Substitutions in a nanobody directed against isopod vitellogenesis-inhibiting hormone

Target, vitellogenesis-inhibiting hormone from Isopoda: YNIPLGWGRRDMPGCLGVLGNRDLYDDVSRICSDCQNVFRDKNVESKCRSDCFSTSYFETCIMALDLAEKISDYKLHASILKE

Starting nanobody, numbered sequentially along the chain: DVQLVESGGGLVQPGGSLRLSCAASGRTSSIKVTGWFRQAPGKAREFVVAITDDGSTKDAVSLEGRFTISRDNAKNTVYLQINSLRPEDTAVYYCASNLVVMPNVLGHEKLYIYWGQGTLVTVSS

The two are predicted to dock like this:
């Protein structure tokens, strides 16, 4: 059967805003995937996703990817995803 | 929120020594890394040295150990000791910090989200 839409929520409790906001989730999720590729450490993506993208780890990933000018937008997206 | 203020810059002669201070205020207990960077006139900002909350340090290999970082947790202050000063050390020195430490890399300015305004060190006879 299909993988449930909410299967990723086991990794990010309190991220109920993903339902209905798939585009926002995809954007912030890509930040963490790209960050993992830059730092090449297995824990980077999970720490970046921690607490529904609300930690300084997410912010640091945004900076490391040269996306600082969009940081307010990404943080707003993360806040929408967090219940 | 972390605020950083550098001090201790000034004019020094070659061969001399100088100690810079970086005073932190705000969420100082959440700081996981503090680093020093410098920017010489007309050049890109470059990494000097950093210290993590567990006391580990990392310095730029090109500076050959002339730059030493230390921390006084009671004063929320990080120090940069500069020895055997040379004219090429002339720069604005910045302290920077973050509440997280990224793996395998301490020397990229993009990894620091809080920055001081800088303090000028001029090395000349």
């Amino acid at each position: 059967y299909n993988i449930p839409l909410g299967w990723g929520r086991r990794d990010m409790p309190g991220c109920l805003g993903v339902l209905g906001n798939r585009d926002l989730y995809d954007d912030v999720s890509r930040i963490c995937s790209d960050c993992q590729n830059v730092f090449r450490d297995k824990n980077v993506e999970s720490k970046c996703r921690s607490d529904c993208f609300s930690t300084s780890y997410f912010e640091t990933c945004i900076m490391a990817l040269d996306l600082a000018e969009k940081i307010s937008d990404y943080k707003l997206h993360a806040s929408i995803l967090k219940e | 929120d972390v605020q950083l203020v550098e001090s201790g810059g000034g004019l020094v002669q070659p061969g001399g020594s100088l100690r810079l201070s970086c005073a932190a205020s705000g969420r100082t207990s959440s700081i996981k890394v503090t680093g020093w960077f410098r920017q010489a006139p007309g050049k890109a900002r470059e990494f000097v040295v950093a210290i993590t909350d567990d006391g580990s340090t990392k310095d730029a290999v090109s500076l050959e150990g002339r730059f030493t970082i230390s921390r006084d947790n009671a004063k929320n202050t990080v120090y940069l000791q500069i020895n055997s000063l040379r004219p090429e050390d002339t720069a604005v020195y910045y302290c920077a910090s973050n509440l997280v430490v990224m793996p395998n890399v301490l020397g990229h300015e993009k990894l620091y989200i809080y920055w001081g305004q800088g303090t000028l060190v001029t090395v000349s006879s």

All structures and binding effects described here were predicted by computation, and none was measured experimentally.

1. Val100 in the nanobody's CDR3 loop, which packed against the target's helical residues Ser56, Tyr57 and Thr60, was changed to Ala. The modelled interface improved, and this mutant became the parent sequence. Ala100 gave up Thr60, but new hydrogen bonds joined the Val101 backbone to target Tyr57 and Lys110 to the target Ala64 backbone, while Met102 reached target Val44. The smaller side chain probably let the loop settle closer.

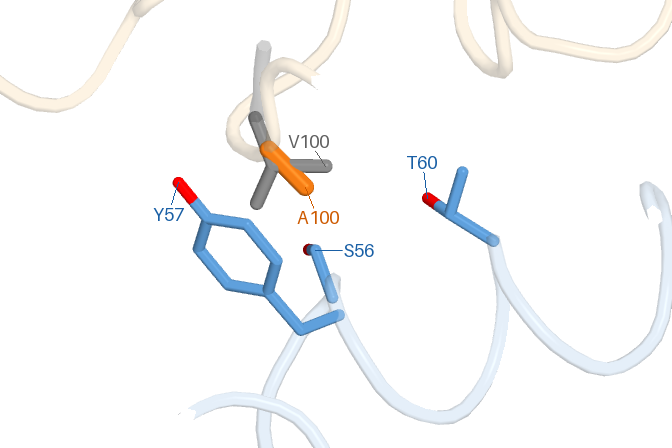
Val100 to Ala beside target Ser56, Tyr57 and Thr60, with the old side chain gray, the new one orange and target residues blue. The close-ups each come from a single predicted structure, whose polar contacts are dashed; some don't hold up in repeat predictions, and the text doesn't count them.

2. Ala100, resting on target Ser56 and Tyr57, was changed to Trp. Predicted affinity decreased sharply. No reliable binding pose emerged, presumably because the indole ring could not fit against the helix.

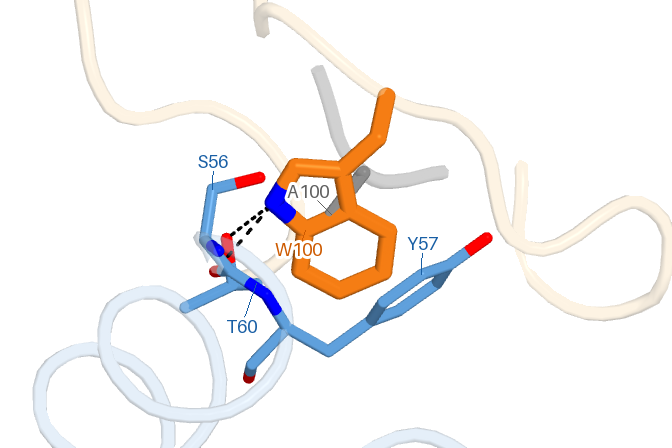
Ala100 to Trp beside target Ser56, Tyr57 and Thr60.

3. Lys110 to Ser replaced a CDR3 residue that contacted target Ala64 and formed a salt bridge with Asp66 in a target loop. This was predicted to impair binding severely, and the complex could not be modelled with confidence. Serine likely lacked the reach and charge to pair with Asp66.

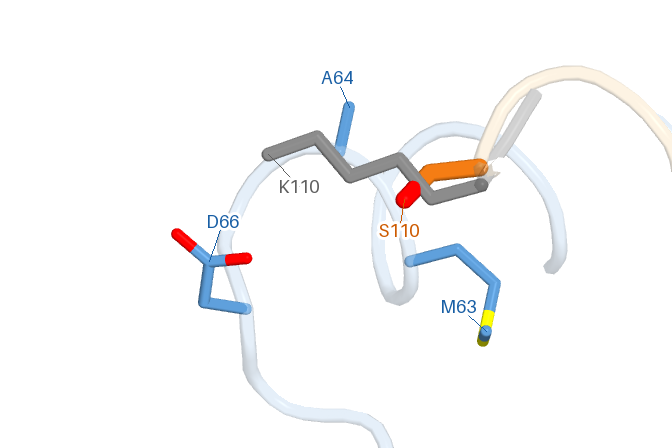
Lys110 to Ser, overlaid on the parent pose, near target Ala64 and Asp66.

4. Ala100 to Val was combined with Met102 to Tyr. The alanine had touched target Ser56 and Tyr57, and the methionine Phe39, Val44 and Thr60. The mutant was predicted to bind far more weakly and had no dependable pose. Valine had been less favorable in the starting nanobody, but the tyrosine's share could not be separated.

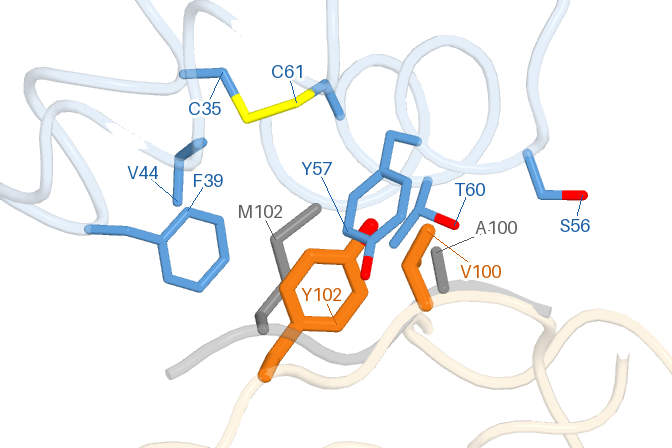
Ala100 to Val and Met102 to Tyr, overlaid on the parent pose, near target Phe39, Val44, Tyr57 and Thr60.

5. Val101, whose backbone hydrogen-bonded to target Tyr57, was changed to Ile. Predicted affinity was essentially unchanged, and the parent sequence was retained. Ile101 only grazed Tyr57, suggesting that this bond was not indispensable.

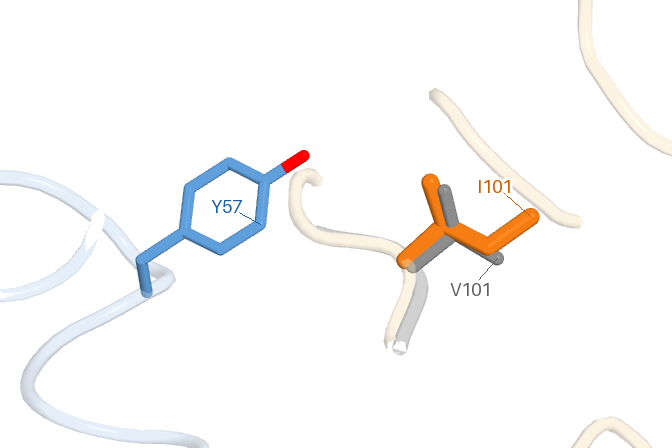
Val101 to Ile beside target Tyr57.

6. Met102 to Thr and Lys110 to Phe altered the residues contacting target Phe39, Val44 and Thr60, and Ala64 and Asp66, respectively. The modelled interface deteriorated greatly, leaving no credible pose. Threonine may have been too short for the hydrophobic patch, and phenylalanine could form no salt bridge.

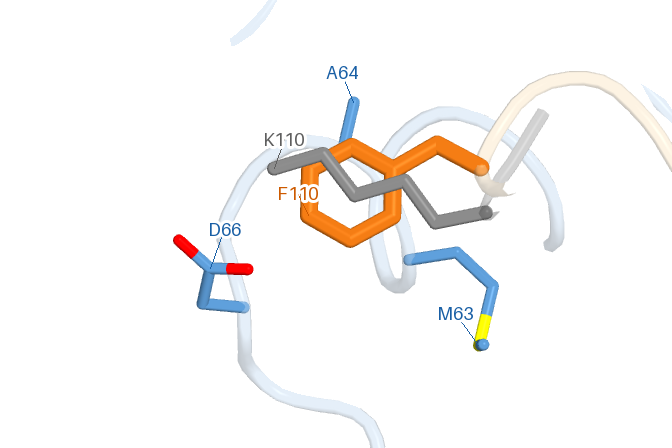
Lys110 to Phe, overlaid on the parent pose, near target Ala64 and Asp66.

7. Leu99 to Ile was paired with Met102 to Trp. The leucine had only brushed target Ser56 and Tyr57, while the methionine lay on Phe39, Val44 and Thr60. The pair was predicted to boost binding and was carried forward.

In a shifted pose, Ile99 packed on Ser56 and hydrogen-bonded to it through the backbone. Trp102 contacted target Phe39, Asn43, Val44, Lys47, Tyr57, Thr60 and Cys61, and hydrogen-bonded to the Asn43 backbone. Nanobody Asn104 gained a hydrogen bond to target Asp41, and His108 one to the Val38 backbone, along with packing on Phe39. Pro103 left target Asp41 and Val44, and Lys110 lost its hydrogen bond to Ala64. The broad indole plausibly filled the space between target helices better, although neither substitution was tested alone.

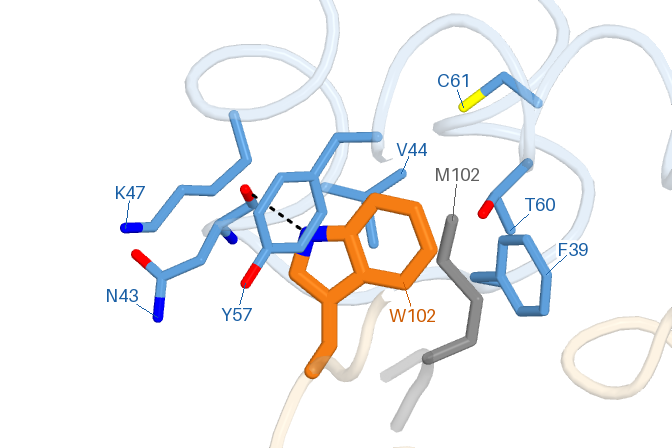
Met102 to Trp among target Phe39, Asn43, Val44, Lys47, Tyr57, Thr60 and Cys61.

8. Ile99 to Pro and Lys110 to Asn were introduced together. The isoleucine had engaged target Ser56, and the lysine Val38, Phe39, Ala64 and Asp66. Predicted affinity decreased greatly. Pro99 preserved the Ser56 contacts, whereas Asn110 kept only Phe39 and Ala64. Ala100 left Ser56, and Trp102 and His108 lost their hydrogen bonds to the target backbone. The missing salt bridge was a likely cause, though proline may also have distorted the loop.

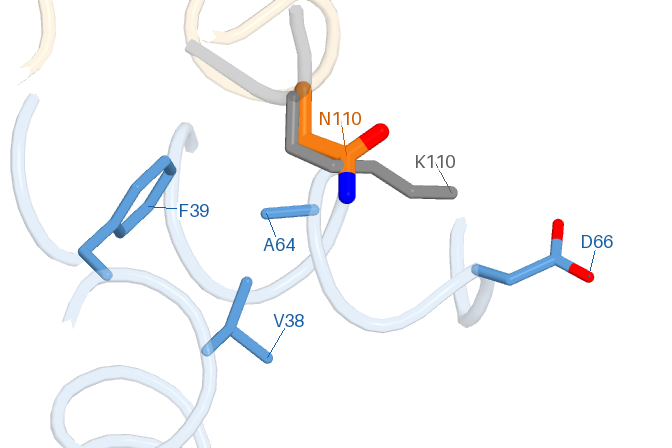
Lys110 to Asn near target Val38, Phe39, Ala64 and Asp66.

9. Val105, packed on target Phe39 and Asp41, was changed to Leu, and Ile113, packed on target Met63, to Glu. These substitutions were predicted to diminish binding severely, and no convincing pose was found. Leucine may have crowded its site, or glutamate may have been a poor partner for the nonpolar methionine.

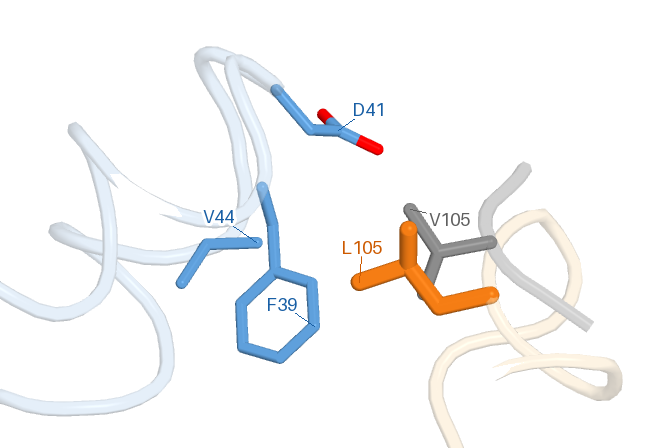
Val105 to Leu near target Phe39, Asp41 and Val44.

10. This mutant carried Ile99 to Met, Val101 to Gly and Trp102 to Tyr. The original residues had engaged target Ser56, Tyr57 and the pocket around Phe39 and Val44, respectively. The modelled interface deteriorated sharply, and the nanobody could not be placed reliably. Tyrosine may have underfilled the pocket, and glycine may have loosened the loop.

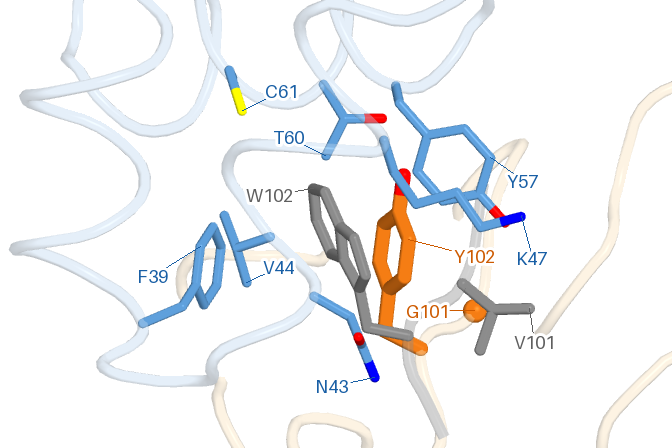
Val101 to Gly and Trp102 to Tyr, overlaid on the parent pose, near target Phe39, Val44 and Tyr57.

11. Val101 to Leu accompanied His108 to Asn. The valine had hydrogen-bonded to target Tyr57, while the histidine had bonded to the Val38 backbone and packed on Phe39. Much weaker binding was predicted, without a trustworthy pose. Losing the ring against Phe39 could have contributed, as could the different branching of leucine.

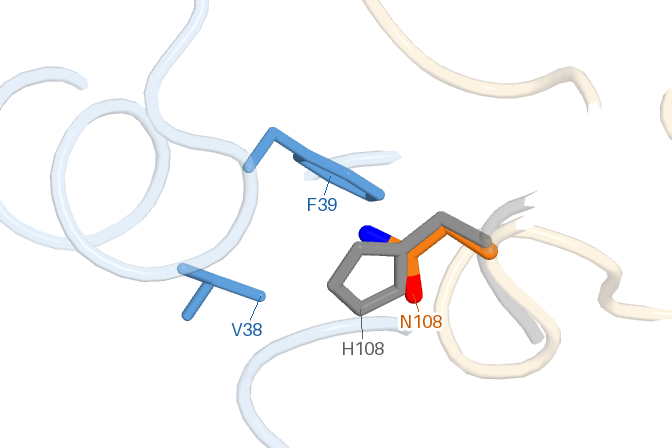
His108 to Asn, overlaid on the parent pose, near target Val38 and Phe39.

12. Ile99 to Asp, Gly107 to Pro and Ile113 to Val were combined. Ile99 had engaged target Ser56 and Ile113 target Met63, while Gly107 had no persistent target contact. The mutant was predicted to bind more tightly and became the parent sequence. Asp99 scarcely touched Ser56, Pro107 had no lasting contact, and Val113 still packed on Met63. The contacts did not explain the gain, although proline might have stiffened the loop.

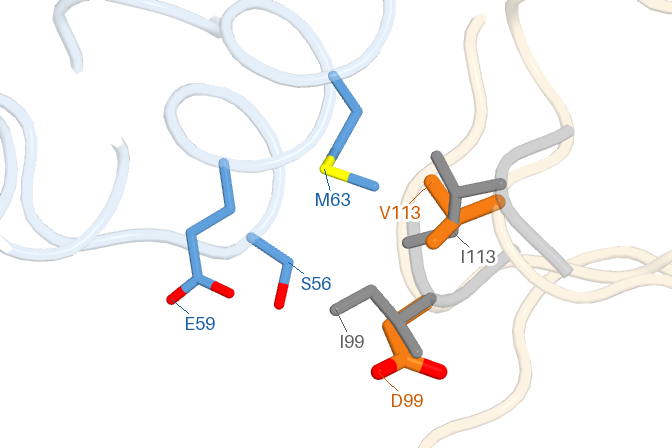
Ile99 to Asp and Ile113 to Val near target Ser56, Glu59 and Met63.

13. The substitutions were Asn98 to Val, Asp99 to Glu and Val105 to Asp. Asn98 had hydrogen-bonded to target Thr60, Asp99 had grazed Ser56, and Val105 had packed on Phe39 and Asp41. Predicted affinity decreased. Val98 merely packed on Thr60, and Trp102 lost target Asn43. Glu99 made a backbone hydrogen bond to Ser56, and Asp105 bonded to the target backbone at Arg40 and Asp41, but these acids lay close to target Glu59 and Asp41, respectively. Repulsion and the lost hydrogen bonds probably outweighed the new contacts.

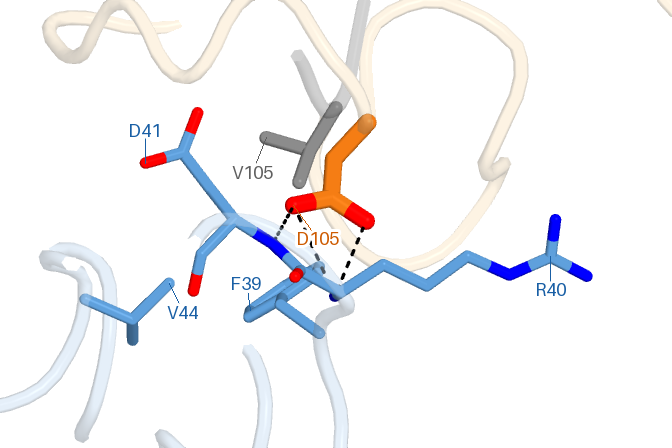
Val105 to Asp near target Phe39, Arg40 and Asp41.

14. Val101 to Arg and Lys110 to Pro replaced residues contacting target Tyr57, and Phe39, Ala64 and Asp66, respectively. The combination was predicted to impair binding greatly and yielded no well-defined pose. Proline removed the charge facing Asp66, which may have sufficed, though the bulky arginine could also have interfered.

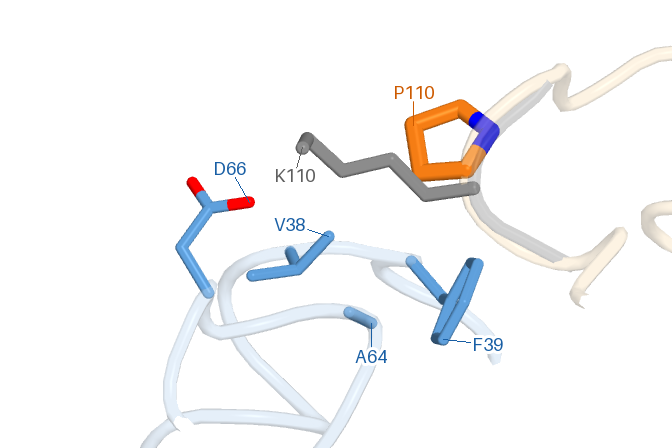
Lys110 to Pro, overlaid on the parent pose, near target Phe39, Ala64 and Asp66.

15. Ala100, packed on target Ser56 and Tyr57, was changed to Gln. The mutant was predicted to bind far more weakly, even though Gln100 packed on and hydrogen-bonded to both residues. These contacts did not account for the loss, which was consistent with limited room at this position.

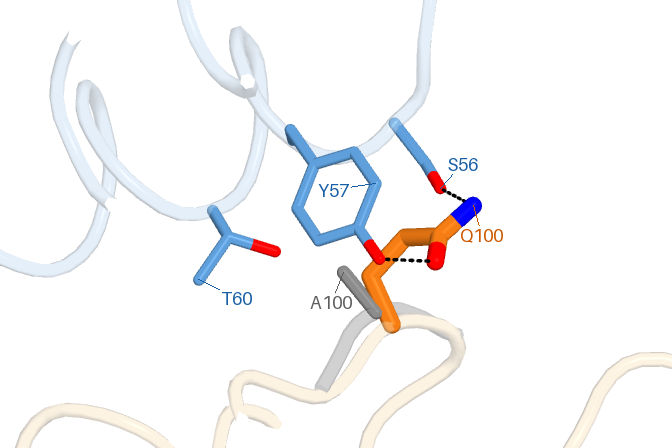
Ala100 to Gln beside target Ser56, Tyr57 and Thr60.

16. Ala100 to Val was paired with Trp102 to Tyr, altering the contact with target Ser56 and Tyr57 and the residue filling the adjacent pocket. Predicted affinity decreased steeply, and no pose was modelled with confidence. The pair probably added bulk where space was tight and removed it where it was useful.

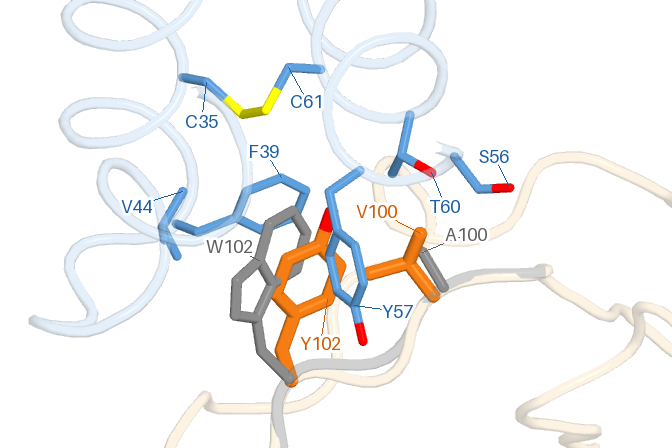
Ala100 to Val and Trp102 to Tyr, overlaid on the parent pose, near target Phe39, Val44, Ser56 and Tyr57.

17. Asn98 to Leu, Asn104 to Thr and Val113 to Leu were made together. The asparagines had hydrogen-bonded to target Thr60 and Asp41, respectively, and the valine had packed on Met63. The modelled interface deteriorated severely, with no reliable pose. Disruption of these hydrogen bonds was a plausible cause, though no substitution was isolated.

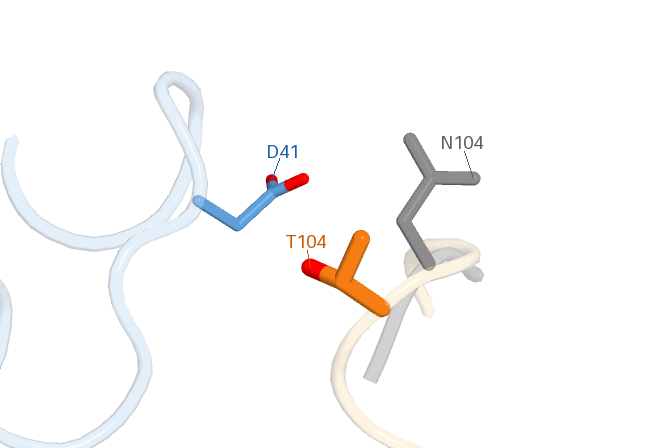
Asn104 to Thr, overlaid on the parent pose, near target Asp41.

Mutant 12 was the best design, with a confidently modelled interface and much tighter predicted binding than the starting nanobody. It carried Leu99 to Asp, Val100 to Ala, Met102 to Trp, Gly107 to Pro and Ile113 to Val.

Final sequence: DVQLVESGGGLVQPGGSLRLSCAASGRTSSIKVTGWFRQAPGKAREFVVAITDDGSTKDAVSLEGRFTISRDNAKNTVYLQINSLRPEDTAVYYCASNDAVWPNVLPHEKLYVYWGQGTLVTVSS

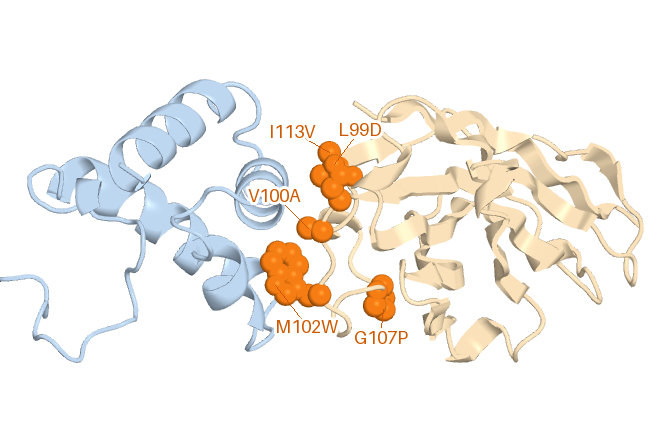
The final complex, with the target pale blue, the nanobody pale orange and side chains differing from the start as orange spheres.

Overall, the predictions favored a CDR3 with a small residue at 100 against target Ser56 and Tyr57, a large indole at 102 between target Phe39, Val44 and Tyr57, and a long cationic side chain at 110 facing target Asp66. The preferences at 100 and 110 were supported by single substitutions. Less directly, the predictions favored hydrogen-bonding Asn98 and Asn104 at target Thr60 and Asp41, His108 and a compact nonpolar Val105 around target Phe39, and a nonpolar residue at 113 against target Met63. Position 101 accepted Val or Ile. The changes to avoid, according to the models, were added bulk at 100, loss of the lysine at 110 and, seen only in combined mutants, Tyr or Thr at 102 and acidic side chains reaching close to target Asp41 or Glu59.